Scientist: The target is bacterial elongation factor P, with the sequence MGFVFMDNESYEQLPVAQELLGDGAKFLKEGEKVNISFDGTDIVGLELPIVVELKIVETVPGVKGDTATGGTKPAVVETGASVNVPLFLNEGDKIRVDTRTGQYLERAKTE

The starting minibinder is GFRLRARAEPVDDDHARITLLAYRADDPDPAHAVELASGVLRREALGTRQVRPLRRFSPREIRERLRRRR

Here is the predicted structure of the unmutated complex.
Amino acid sequence: MGFVFMDNESYEQLPVAQELLGDGAKFLKEGEKVNISFDGTDIVGLELPIVVELKIVETVPGVKGDTATGGTKPAVVETGASVNVPLFLNEGDKIRVDTRTGQYLERAKTE
Amino acid sequence: GFRLRARAEPVDDDHARITLLAYRADDPDPAHAVELASGVLRREALGTRQVRPLRRFSPREIRERLRRRR
Repeated sequence: MGFVFMDNESYEQLPVAQELLGDGAKFLKEGEKVNISFDGTDIVGLELPIVVELKIVETVPGVKGDTATGGTKPAVVETGASVNVPLFLNEGDKIRVDTRTGQYLERAKTE
Repeated sequence: GFRLRARAEPVDDDHARITLLAYRADDPDPAHAVELASGVLRREALGTRQVRPLRRFSPREIRERLRRRR
């Protein structure tokens, strides 16, 4: 996976190979802010937002009769990443995800 | 599969062009590399910039672009 980022002040475009992004980059959507540390044109550090809000685009119905798992199921979010979520959540619901762990934190508020 | 490389080339004393290249892991010929994106940015001493994602390249999209070259 690769990205092109844009500097919020200069509007310069920065192509980045996946090796520098880490696992949390799969949760980044358009509009999220990321801090990148440079030495010249070399990237030496990258800070993702700790929490991101993502919409579920695909999951299975998990409410009926599913008690063996302790109440979670996989869901695919709008960035294409998979997150385990509580059974009561469905496609179209928004969730808050910890980008460091990839874990569901809470249902996002819709108002 | 494929590999990605970012290459920096000077444009002037203060700016460099960064190019994101894709190539097949078993085909190192530079003539077969595909440019995914490039941008010009100001070279700075050690510092931090706030950026936002503008575009993503999925593995499937990268493989497709490499296939189009052949």

Colleague: None of these binders has been made or tested, and all structures and binding effects are predictions.

Scientist: Take V40A/R49I. On the binder, V40 grazes the target's E12 and Q13. R49 forms salt bridges with target D7 and E12, lies against F38 and makes a backbone hydrogen bond with I36. What happens?

Colleague: The mutant is predicted to bind worse, with no reliable placement on the target. Isoleucine cannot form salt bridges, a plausible cost, though V40A may contribute.

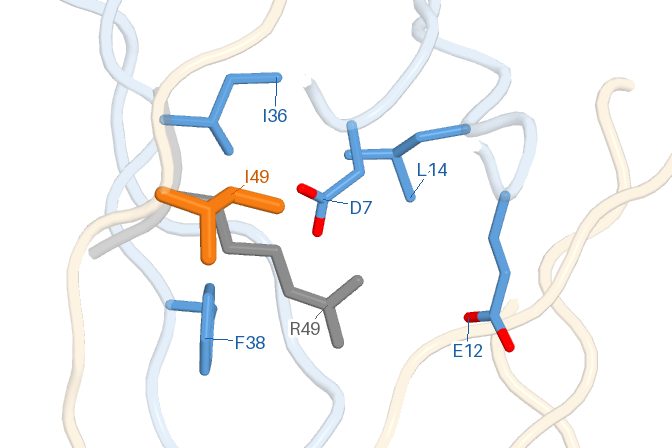
R49I near target D7, E12 and F38, with the old side chain gray, the new one orange and target residues blue. Only one of the repeated predictions is pictured each time, with dashes for its possible hydrogen bonds; the text goes by what most predictions agree on, which may be fewer bonds.

Scientist: And R49K/R55G? Binder R55 rests on target V4 and pairs with its backbone.

Colleague: Predicted binding is far worse, and the pose is uncertain. Lysine keeps the charge but lacks arginine's broad hydrogen-bonding group, while glycine may loosen the strand. Either could matter.

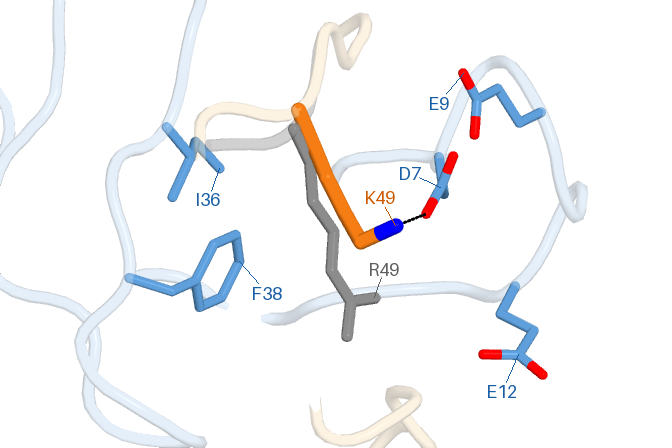
R49K with target D7, E9, E12, I36 and F38.

Scientist: In L54G/P59Y, binder L54 pairs with the backbone of target V4 and touches V4 and Q13. P59, in the binder's helix, only brushes target M1.

Colleague: This one is expected to bind much worse, and its contacts cannot be trusted. Glycine probably costs both packing and strand rigidity, but tyrosine's share is unknown.

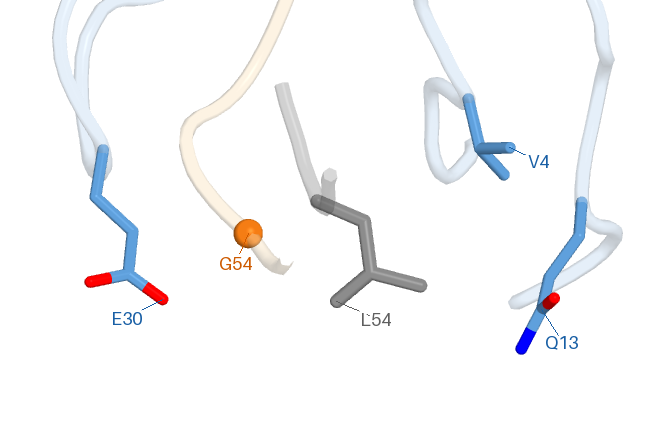
L54G laid onto the parent's pose, near target V4, Q13 and E30.

Scientist: What about L20F/R49K? L20, on the binder's second strand, touches target A17.

Colleague: The prediction is far worse binding, without a dependable pose. R49K appears in both this mutant and an earlier poor one, which casts suspicion on lysine, but phenylalanine could also crowd the target.

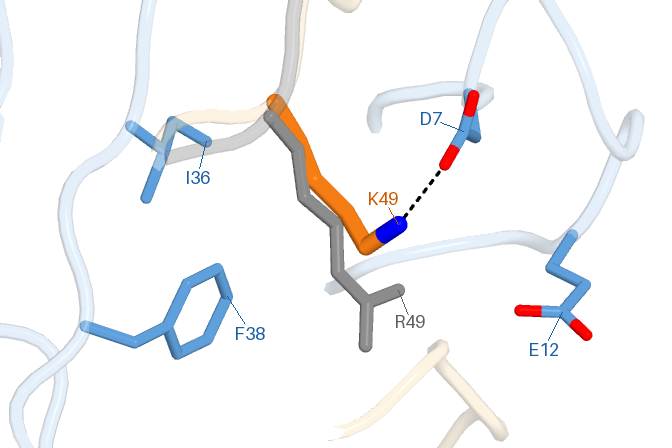
R49K beside target D7, E12, I36 and F38.

Scientist: Next is V51F. V51, on the binder's fourth strand, sits among target F5, M6, D7, V34 and I36, and pairs with V34's backbone.

Colleague: It is predicted to bind better and becomes the parent. The ring keeps the backbone bond and, though it no longer packs against V34, reaches target L14 and F38. It likely fills a hydrophobic pocket that valine leaves partly empty. Elsewhere, binder L20 picks up target V16, and R49 adds a hydrogen bond to target S10.

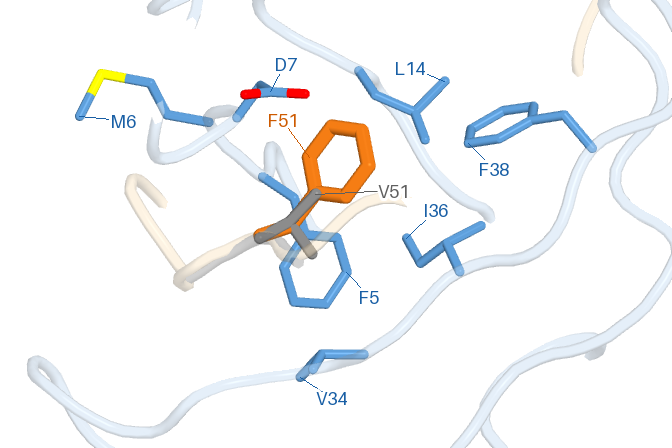
V51F among target F5, L14, V34, I36 and F38.

Scientist: Then E44S/F51I? Binder E44, in a loop, has a backbone hydrogen bond with target G40, and F51 occupies that pocket.

Colleague: Binding is modelled as far worse than the parent's, with no clear pose. Isoleucine may underfill the pocket, although serine's effect cannot be separated out.

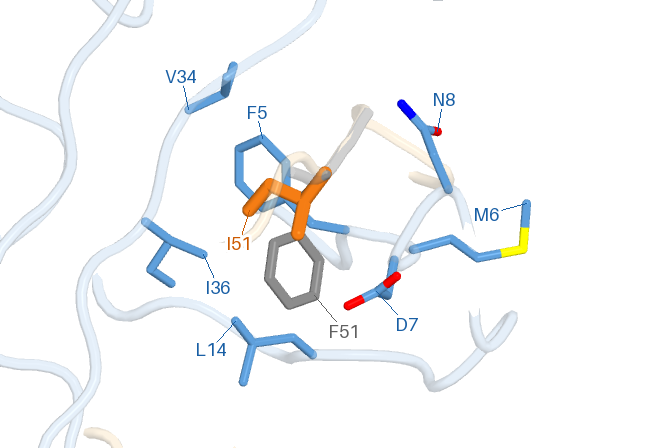
F51I with target F5, L14, V34 and I36.

Scientist: A8E/E44R changes that loop residue along with A8, which sits on the binder's first strand and skims target T41.

Colleague: The pair is predicted to bind better, and both mutations carry forward. R44 keeps the G40 bond and forms a salt bridge with target E12, while binder R49 trades E12 for target E9. E8 hydrogen-bonds to T41, despite lying near the target's like-charged D42. Extra positive charge plausibly suits the acidic patch around E12, but either mutation could supply the gain.

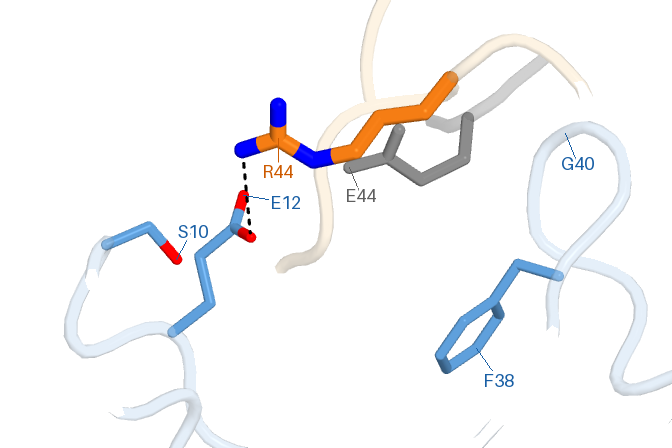
E44R near target S10, E12, F38 and G40.

Scientist: How does F51D/I62V fare? Besides the pocket residue, it changes I62, which touches target M1 from the binder's helix.

Colleague: Far worse binding is predicted, and no placement is convincing. Burying a carboxylate among hydrophobic residues and beside target D7 is probably costly, though I62V is not cleared.

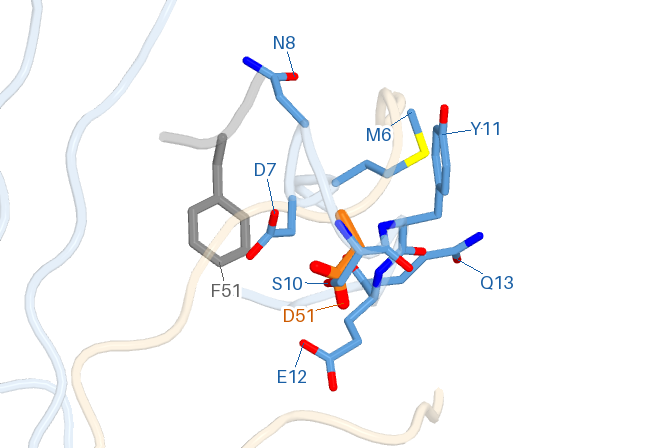
F51D laid onto the parent's pose, near target M6, D7, N8 and E12.

Scientist: In A37V/R49Y, binder A37 contacts target P15, and R49 now bridges to target D7 and E9.

Colleague: The mutant is expected to bind far worse, with its position unresolved. Tyrosine lacks the charge those acids presumably favor, and valine might crowd P15.

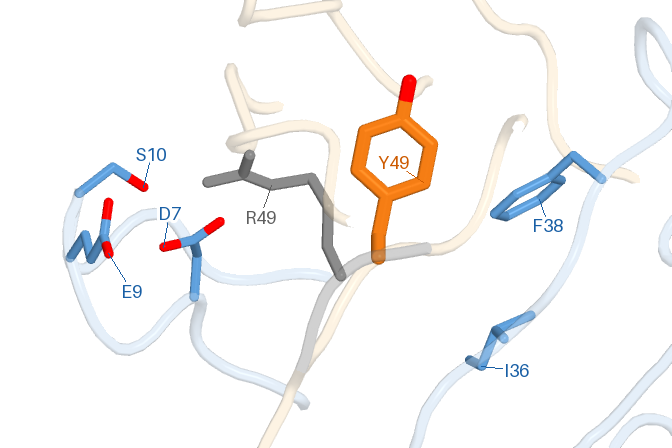
R49Y with target D7, E9, S10 and F38.

Scientist: And L20I/R42D? Binder L20 now lies along target P15, V16 and A17, while R42 has a hydrogen bond to target E12 involving the backbone.

Colleague: Predicted binding is much worse, and the pose is unreliable. Aspartate brings negative charge toward an acidic surface, and isoleucine's branching may fit poorly, so the cause stays open.

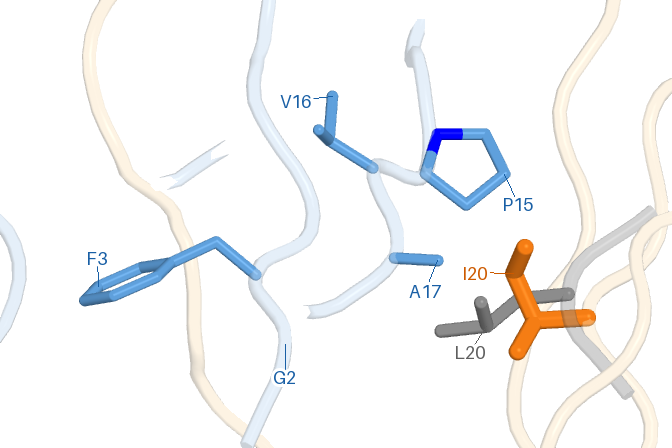
L20I beside target P15, V16 and A17.

Scientist: Consider L46M/P53L. Binder L46 leans on target D39 from a loop, and P53, in the fourth strand, touches target F3 and F5.

Colleague: This mutant is predicted to bind better and takes over as parent. M46 still touches D39. L53 keeps F3 and F5, extends to target L28, K29 and E30, and makes backbone hydrogen bonds with G31 and E32. Unlike proline, leucine has a backbone NH to donate, so fuller strand pairing is a likely explanation, although the mutations are not tried separately.

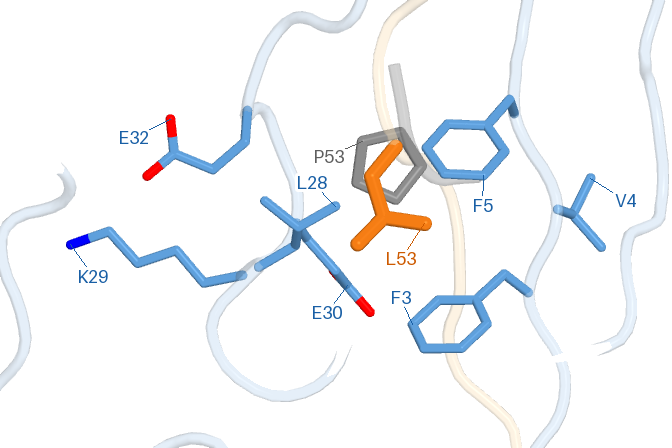
P53L with target F3, F5, L28, K29, E30 and E32.

Scientist: What does R44I do? Binder R44 has the salt bridge with target E12 and the backbone bond to G40.

Colleague: It binds worse in the prediction. Isoleucine keeps the backbone bond and touches target F38, but that apparently does not make up for the salt bridge. Since this mutation stands alone, it supports arginine here.

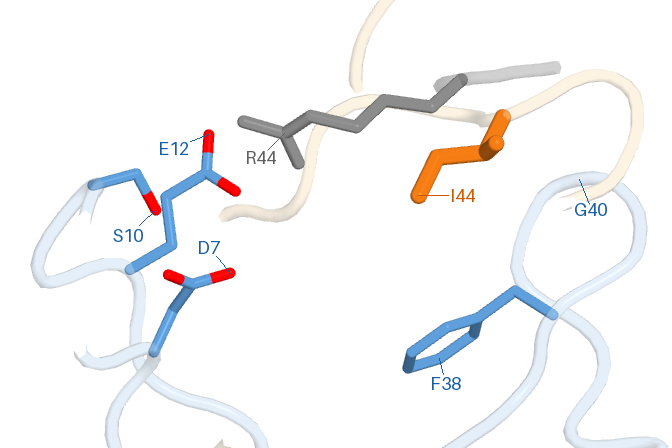
R44I near target E12, F38 and G40.

Scientist: F51S/L53Y alters the binder's pocket residue and the leucine lying between target F3, F5 and L28.

Colleague: Computed binding is far worse. Y53 reproduces leucine's contacts, whereas S51 retains only the backbone bond to target V34 and contact with I36. Binder R56 also loses target L28 and T79, and I62 leaves M1. The emptied pocket is the likelier cause, though tyrosine's bulk could contribute.

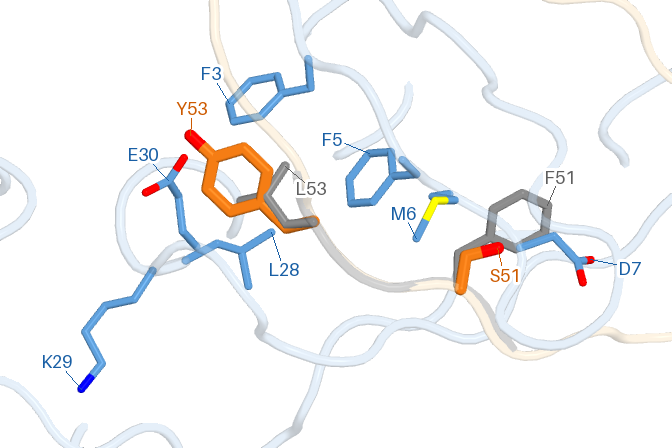
L53Y and F51S with target F3, F5, M6 and L28.

Scientist: Now Q50N/R55S. Binder Q50 hydrogen-bonds to target N8 through backbone and side chain, and touches K33. R55 now just pairs with target V4's backbone.

Colleague: These mutations are predicted to bind worse together. N50 keeps the N8 bonds and swaps K33 for a hydrogen bond to target N35, while S55 keeps the pairing. With so little lost, the contacts don't explain the result.

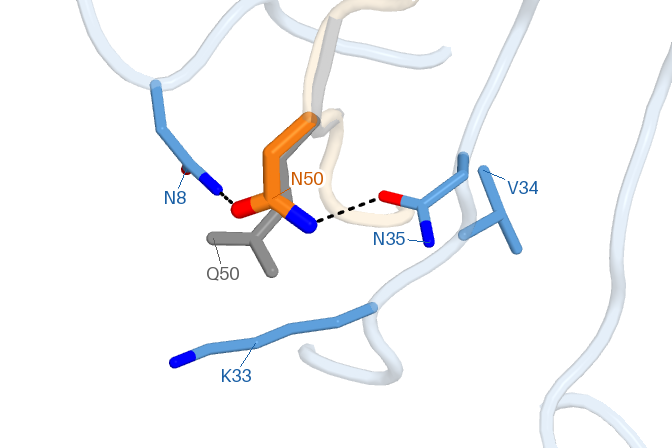
Q50N beside target N8, K33, V34 and N35.

Scientist: And P30E, in a binder loop with no lasting target contact?

Colleague: Predicted binding is essentially unchanged, so the parent stays. Glutamate makes no stable contact either, as expected away from the interface.

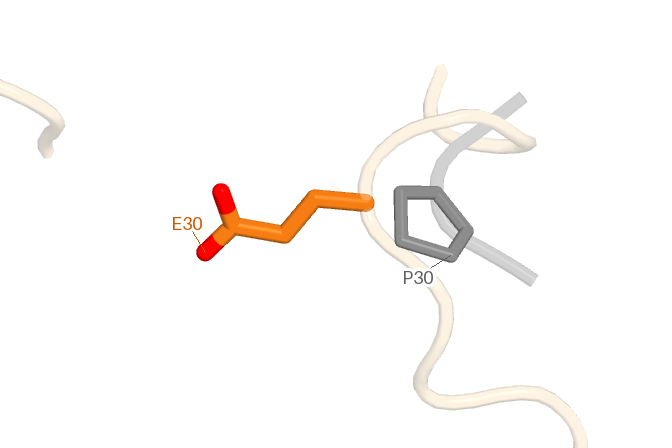
P30E, with no target residue close enough to be drawn.

Scientist: In L41G/F51I, binder L41 on the third strand and F51 both contact target L14.

Colleague: The mutant is expected to bind far worse, with no trustworthy pose. Both side chains shrink, which may leave L14 poorly covered, and glycine could destabilize the strand. F51I again has a companion, so its own cost is uncertain.

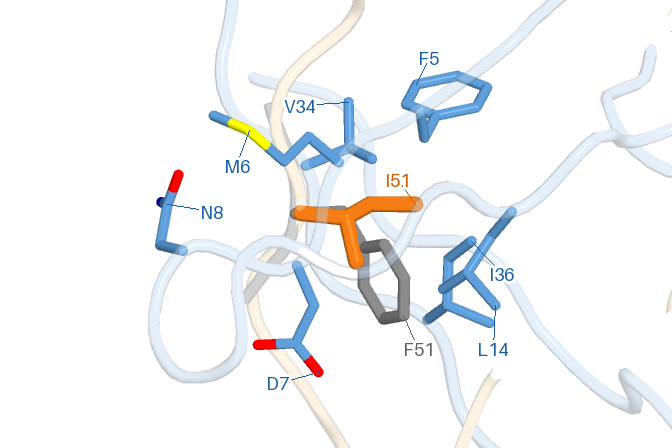
F51I among target F5, M6, L14, V34 and I36.

Scientist: What of F51R/R52K? Next to the pocket residue, binder R52 pairs with target M6's backbone and hydrogen-bonds to N8.

Colleague: Much worse binding is predicted. R51 keeps most pocket contacts and gains a salt bridge with target D7, but loses L14. K52 keeps the pairing and touches target G31, but drops the N8 bond. A salt bridge probably cannot repay burying a charge in place of the ring, though lysine may add to the loss.

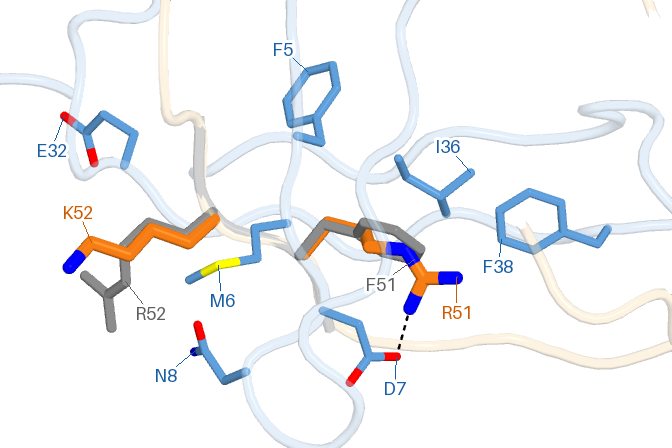
F51R and R52K with target F5, M6, D7, N8 and F38.

Scientist: How about Q50D, at the binder glutamine that meets target N8 and K33?

Colleague: It is predicted to bind about as well as the parent, which is kept. Aspartate retains the backbone bond to N8 and the K33 contact but loses the side-chain hydrogen bond. That bond seems dispensable, or its loss may be offset by attraction to the lysine.

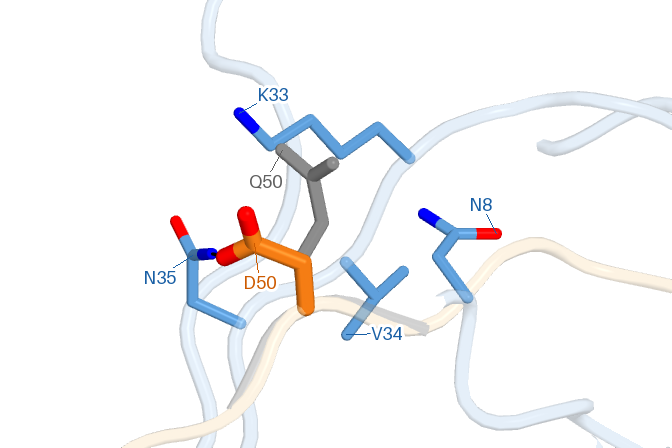
Q50D near target N8, K33, V34 and N35.

Scientist: And F57S? Binder F57 pairs with target G2's backbone and covers G2 and V4.

Colleague: The prediction is worse binding. Serine keeps its hold on G2 but no longer reaches V4, and binder R49 loses its bridge to target E9. The ring's hydrophobic cover probably helps secure this end of the strand.

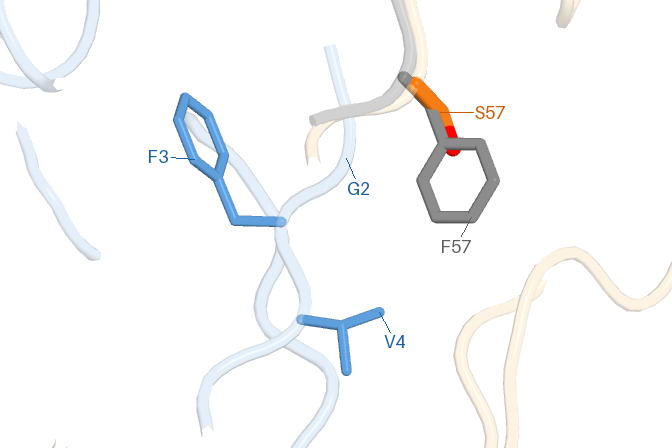
F57S beside target G2, F3 and V4.

Scientist: Which design comes out best overall?

Colleague: The one carrying A8E/E44R/L46M/V51F/P53L. It is predicted to bind far better than the starting design, with a confidently modelled interface. Its sequence is GFRLRAREEPVDDDHARITLLAYRADDPDPAHAVELASGVLRRRAMGTRQFRLLRRFSPREIRERLRRRR

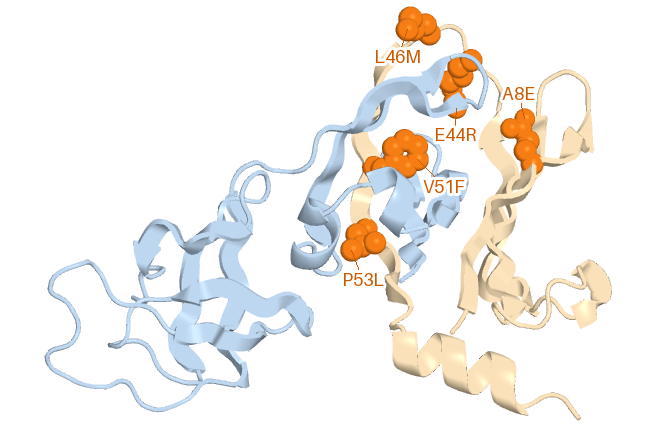
The final complex, with the target pale blue, the binder pale orange and side chains that differ from the start as orange spheres.

Scientist: So what does this target want from a binder?

Colleague: The predictions favor a strand, binder residues 47 to 57, that pairs with the target's backbone on both sides, along G2 to N8 and G31 to F38. The clearest side-chain preference is phenylalanine at binder 51, in the pocket lined by target F5, L14, I36 and F38. They also favor phenylalanine at binder 57 over target V4, and arginine at 44 facing target E12. With less certainty, because the mutations come in pairs, they favor leucine over proline at 53, leucine at 54, and arginine at 49 facing target D7 and E9.

Binder position 30 accepts glutamate and 50 accepts aspartate. The predictions argue against small or charged residues in the pocket, glycine in the contacting strands, and removing positive charge opposite the target's acidic patch.